# Designing a minibinder for the putative mRNA interferase YoeB

This site on YoeB, a putative mRNA interferase from the Bacteroidota/Chlorobiota group, mixes nonpolar side chains with charged groups and the exposed backbone of a strand. A binder has to cover the greasy parts while leaving the polar ones access to water or a suitable partner.

Target sequence: MRLVRLDPDAVRDLAWWKGRHPQSVHKVVDLIDSIQHRPFDGPGNPEPLIGQLKGLWSRRIDDTHWLVYDVTADGIRVLACRYKLDEG

Starting binder, 81 residues: NKFFKEDEEDSEELGKNLFEILLIFKDRALKSGNPESFYRIARSVMEVFLERQEETGKVDPKLYQLFSEAMKRIAEIVEKR

Predicted complex (target, then binder):
């Protein structure tokens, strides 16, 4: 199990969810909890990112939003939880 | 790759939402076998709250006190388990 830290942008994303769609906050928190236990497997279709985000991972929150995180030896860093992936 | 979002709340609304998020993480710490992780997350939330106060120049002492008390309670959960 790895400890989690949220980047400021990810904290602001959570606050946005709380204000606009509070049910999604619980989804995001559940994804974070899953990542702590199984960083590369589990809910939200974990996938490694490519291109300029290479080295990072994603989990799907809903049809248009993803949680973006980095897995390091020291823990988990959540960079965003309102990220929109382009098809590119 | 950090993205600025157009829908940011004003300082007061953001502060209230951040406090409610902190309370959610406090509840999860009570249920978790690893409450220390939720303490680290709570610190991240507190840091954004403080950053927003600096950006706006506005201080809400009641909300600051509530944040501080919630952070103390999470720390106590980590100690006791």

The starting design meets the target mainly through helices 1 and 2, with further contacts from loops. Each round tests a mutation on the current lead, the best design up to that point. All structures and outcomes here are computational predictions, and none has been measured in an experiment.

## Round 1: L18G

L18, in binder helix 1, rests against target A15. With glycine in its place, the design is expected to be a much weaker binder and is dropped. G18 keeps no steady contact with the target. Glycine both removes nonpolar surface and makes a helix less stable, and either effect could contribute.

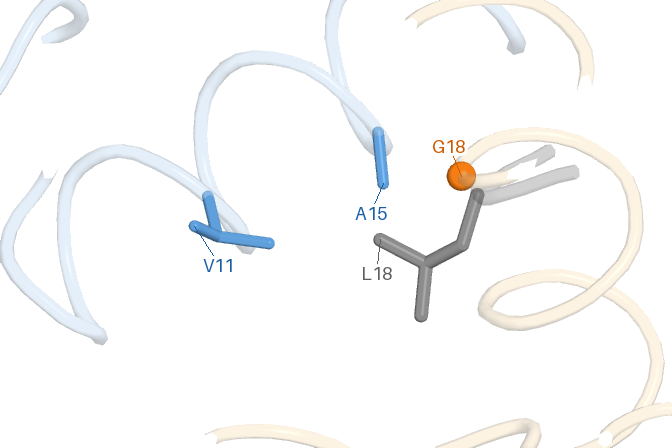
L18G near target V11 and A15, with the old side chain in gray, the new residue in orange and target residues in blue. Throughout, dashed lines are the polar contacts of just the one model drawn; the text counts only contacts that most of the models share.

## Round 2: I21K

Binder I21, also in helix 1, packs against target L14, A15 and K18. The lysine variant scores far below the current lead. It has no reliably predicted pose, so its contacts cannot be read. A plausible cause is that lysine brings a positive charge into a largely nonpolar spot, next to the target's own positive K18.

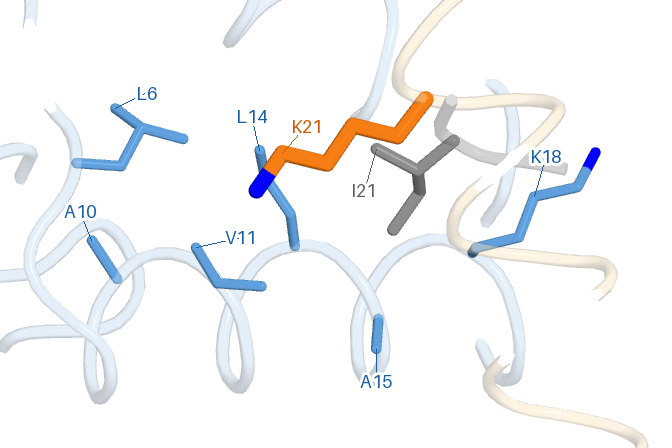
I21K laid onto the earlier design's pose, with target L14, A15 and K18 among the residues drawn.

## Round 3: N34H

Histidine replaces N34, a binder loop residue that touches target M1. Computed binding stays about level, and the mutation is not kept. H34 still touches M1, while binder S37 loses its hydrogen bond to the backbone of target V4. The loop appears to have room for a ring but gains nothing from it.

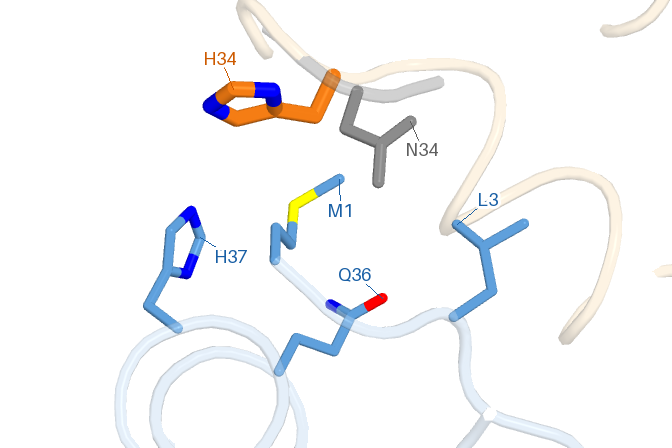
N34H beside target M1, L3, Q36 and H37.

## Round 4: R40I

In binder helix 2, R40 lies against target L3 and close to the like charge of target R5. Isoleucine leaves the design scoring about the same, so arginine stays. I40 packs on both L3 and R5, but binder F3 loses target Y83 and binder K5 loses its salt bridge to target D13. Those losses may offset any relief from charge repulsion, or the repulsion may be minor.

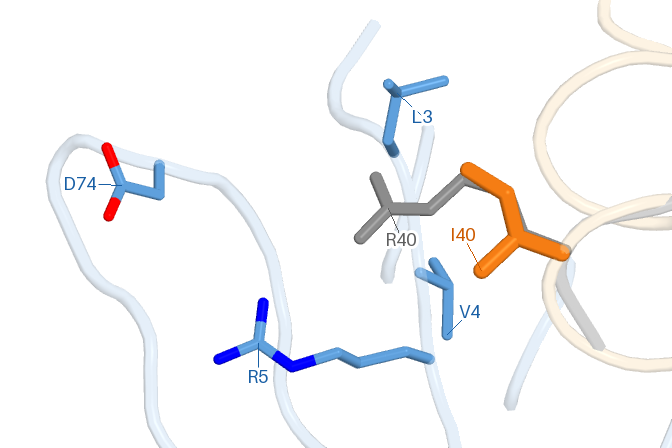
R40I with target L3, V4, R5 and D74.

## Round 5: I41L

Binder I41 in helix 2 covers V4 and L6 on a target strand. With leucine, the modelled interface improves, and I41L becomes the current lead.

L41 touches the same residues, and binder F38 now reaches target V29. Meanwhile the K5 salt bridge, the S37 bond to the V4 backbone and the contact of binder F25 with target L14 disappear, so the contacts alone do not explain the gain. Leucine branches farther from the backbone and suits helices better than isoleucine, which may let it sit more comfortably against the strand.

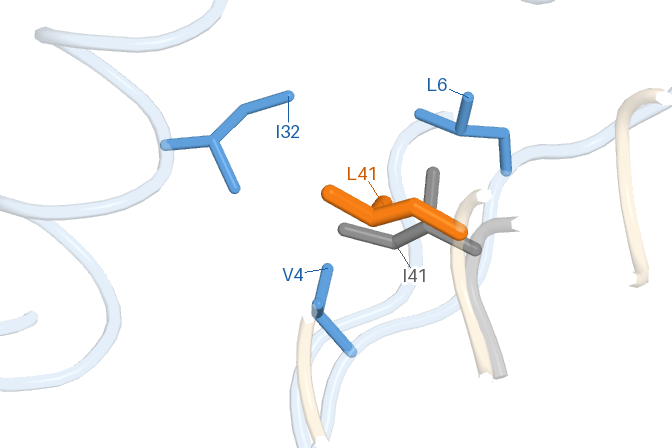
I41L facing target V4, L6 and I32.

## Round 6: N34S

Binder N34, still against target M1, is shortened to serine. The variant scores level with the current lead and is set aside. S34 retains the M1 contact. Since histidine also makes little difference, this position seems indifferent to the size of a polar side chain.

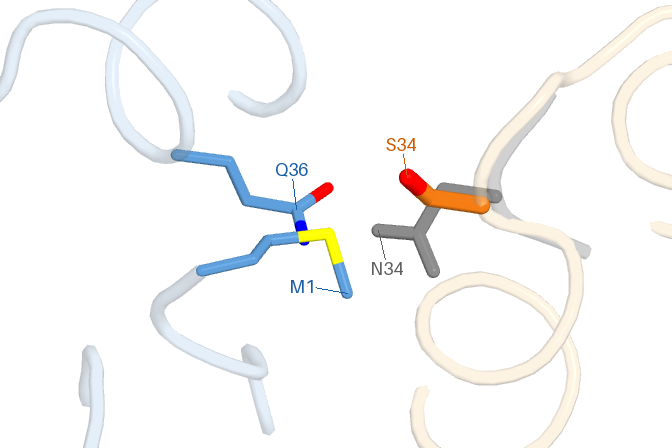
N34S next to target M1 and Q36.

## Round 7: L41M

Methionine replaces the binder's new L41, which packs on target V4 and L6. Computed binding hardly moves, and leucine is retained. M41 extends to target I32 as well, binder F25 meets L6, and binder N34 forms hydrogen bonds to target Q36 and the R2 backbone. Methionine's flexibility may cost what the added contacts provide. Like leucine, it lacks isoleucine's branch beside the backbone.

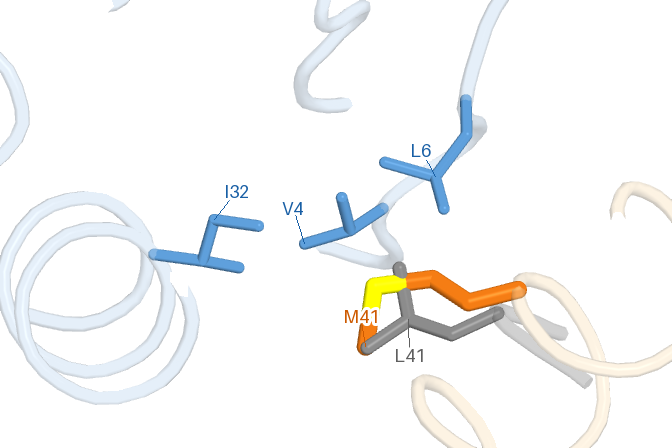
L41M with target V4, L6 and I32.

## Round 8: E20Y

E20 in binder helix 1 packs against target K18 and forms a salt bridge with it. Tyrosine leaves the modelled interface about as good as before and is not adopted. Y20 still lies along K18 and hydrogen bonds to target H26. Binder F25 gains target L6 and L41 gains I32, while I21 loses K18 and F38 loses V29. The salt bridge looks replaceable, perhaps through an even trade of interactions.

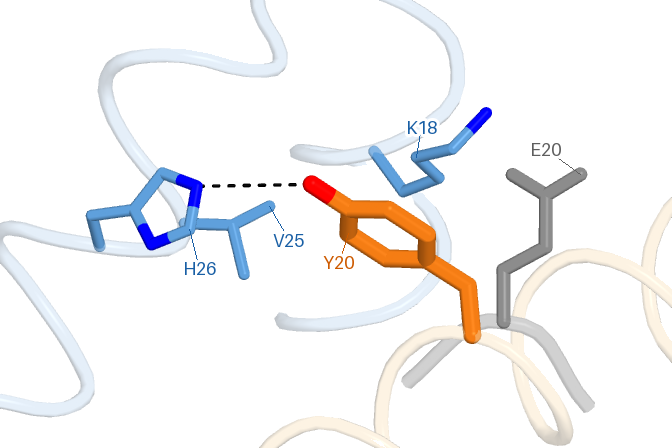
E20Y near target K18, V25 and H26.

## Round 9: R40N

Binder R40, which rests on target L3, becomes a smaller, neutral asparagine. Predicted binding is essentially unchanged, as is the lead. N40 only grazes target L3 and V4. Together with the isoleucine result, this suggests that neither charge nor close packing matters much here.

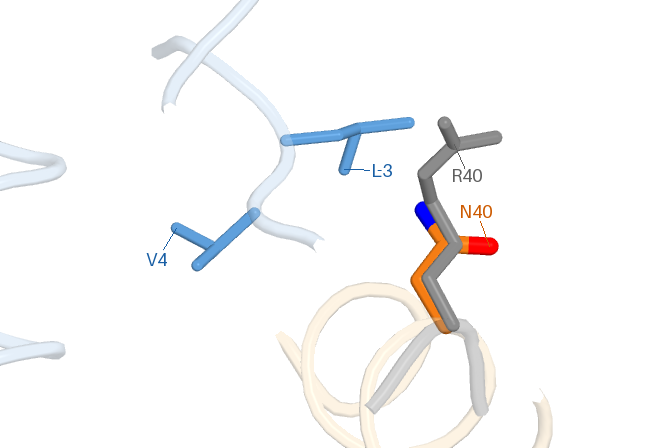
R40N alongside target L3 and V4.

## Round 10: N17S

In the current lead, N17 of binder helix 1 hydrogen bonds to the backbone of target A15 and touches A15 and K18. Serine scores on a par with it and is not carried forward. S17 keeps only the packing on A15. Binder I24 gains target K18 and R28 bonds to H26, while L18 loses A15 and V48 loses R12. The new contacts may compensate for the missing backbone bond.

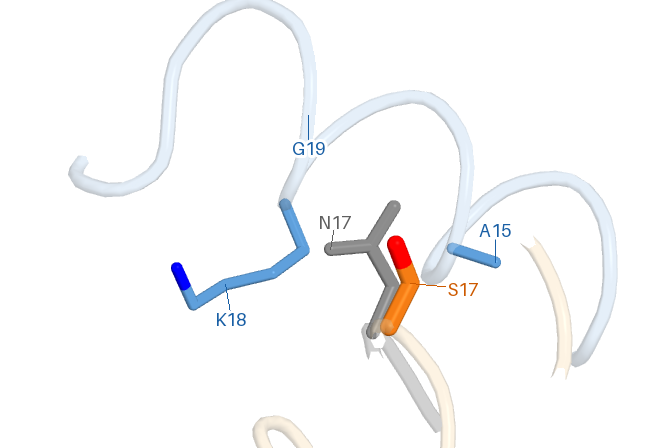
N17S with target A15, K18 and G19.

## Round 11: K5G

K5, in the binder's N-terminal loop, has had no steady target contact since round 5. Changing it to glycine makes no real difference to computed binding, and lysine stays. G5 is also out of contact, so there is probably little to lose in this pose.

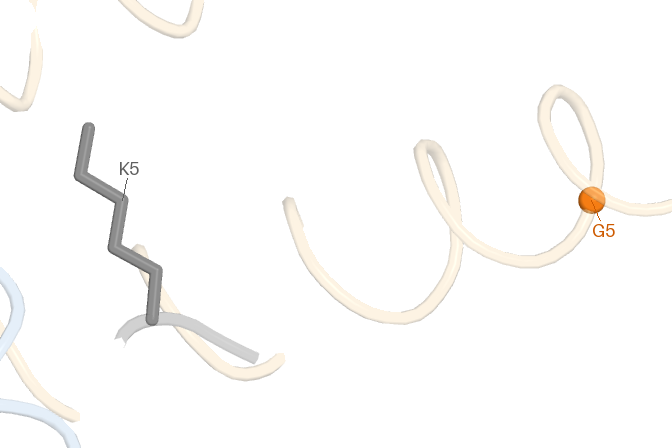
K5G with the old binder laid onto the new pose and no target residue close enough to draw.

## Round 12: E8R

This mutation reverses the charge of binder E8, a loop residue with no lasting hold on the target. The result scores about the same as the current lead, which stands. R8 finds no partner either, and a charge that remains in water would be expected to matter little.

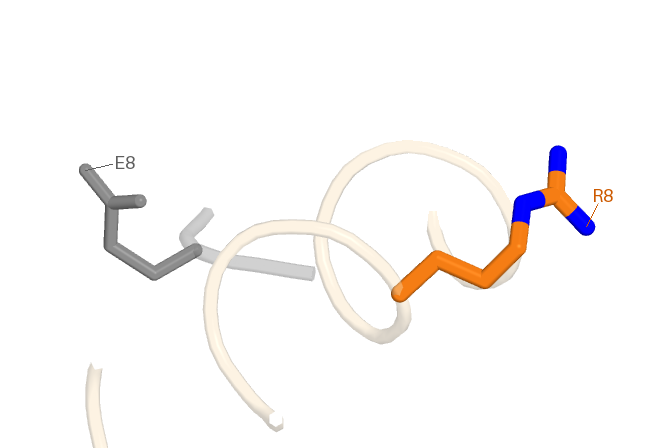
E8R with the old binder laid onto the new pose, where no target residue is near enough to show.

## Round 13: F4Y

Binder F4, in the same loop, makes no consistent target contact. With tyrosine, the modelled interface holds steady, and the mutation is left behind. Y4 does not engage the target consistently either, so its added hydroxyl apparently has nothing useful to do.

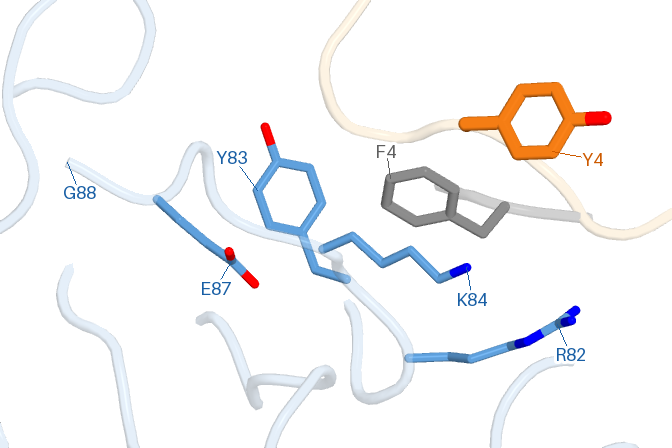
F4Y with target R82, Y83, K84, E87 and G88.

## Round 14: I24V

I24 in binder helix 1 contacts target V25 and H26. Trimmed to valine, the design is expected to bind about as well, and isoleucine is kept. V24 preserves both contacts, and binder L41 picks up target I32. The extra carbon of isoleucine seems dispensable.

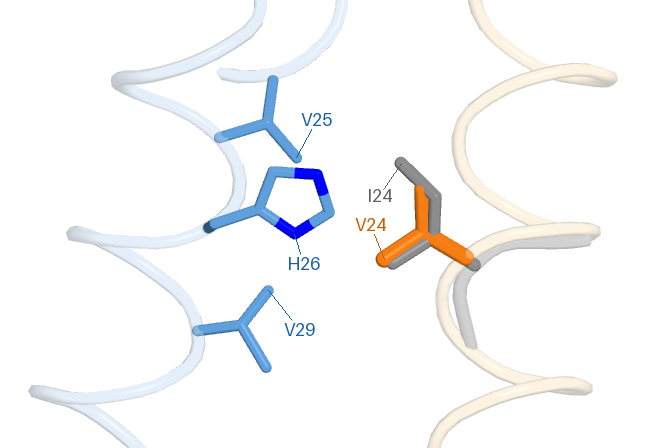
I24V near target V25, H26 and V29.

## Round 15: I21M

Methionine replaces binder I21 against target L14, A15 and K18. Computed binding goes down, and the variant is rejected. M21 reaches the same residues, but binder L18 loses A15, and I24 trades H26 for K18, while R28 gains a hydrogen bond to H26. With both lysine and methionine faring worse, the likely preference is for a compact, branched nonpolar side chain over a long, flexible one.

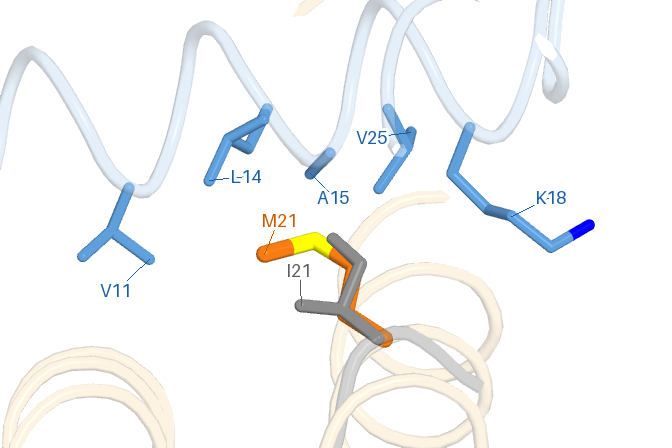
I21M among target V11, L14, A15, K18 and V25.

## Round 16: S44N

Binder S44 in helix 2 touches target L6 and hydrogen bonds to its backbone. The asparagine variant is expected to be a stronger binder and becomes the current lead.

N44 keeps both interactions and adds packing on target R5. The longer amide probably fits the strand's edge better while still satisfying its backbone. The binder's N-terminus also engages: N1 hydrogen bonds to target D9, F3 packs on D9, and K2 meets L53. These distant changes may share in the gain.

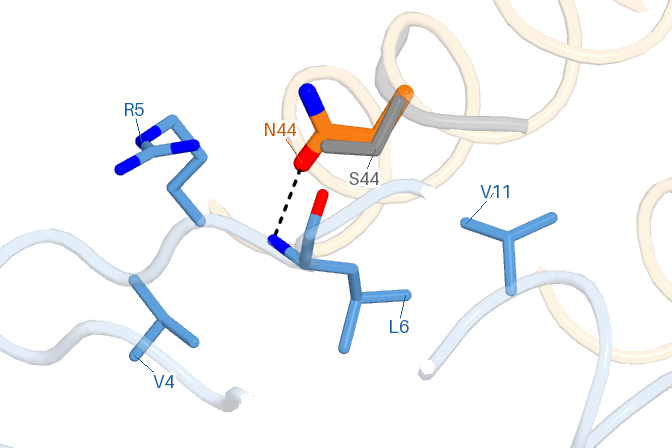
S44N beside target V4, R5, L6 and V11.

## What the target wants from a binder

The best design carries I41L and S44N. It scores far above the start, and its interface is predicted with confidence.

Final sequence: NKFFKEDEEDSEELGKNLFEILLIFKDRALKSGNPESFYRLARNVMEVFLERQEETGKVDPKLYQLFSEAMKRIAEIVEKR

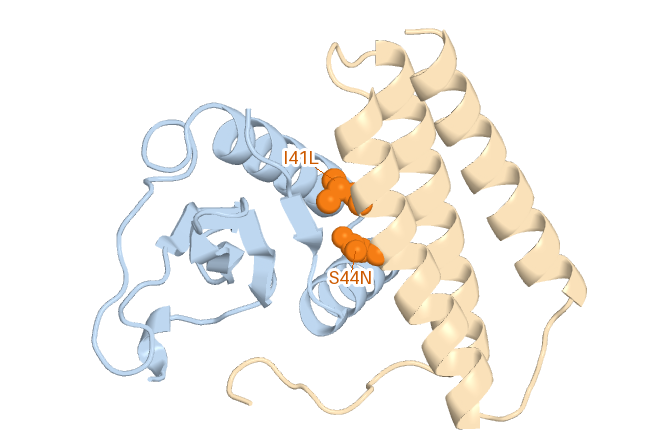
The final complex, with the target in pale blue, the binder in pale orange and the side chains that differ from the start as orange spheres.

On binder helix 1, the predictions favor nonpolar packing around target L14 and A15, with isoleucine at 21 and leucine at 18. On helix 2, they favor leucine or methionine at 41 over target V4 and L6, and asparagine at 44 to bond with the L6 backbone and lie against R5.

Other binder contacts in the final model were never mutated, so their importance is unknown. F3 nestles among target L53, V68, L79, A80 and Y83. F25 and F38 cover target V29, V45 and V48 cover V11, and R28 pairs with D30.

Binder positions 17, 20, 24, 34 and 40 tolerate the substitutions tried, as do 4, 5 and 8, although the K5 salt bridge to target D13 returns in the final model. Added contacts alone are a poor guide to predicted binding. The predictions argue against glycine at 18 and against lysine or methionine at 21, where even a nonpolar replacement touching the same target residues falls short.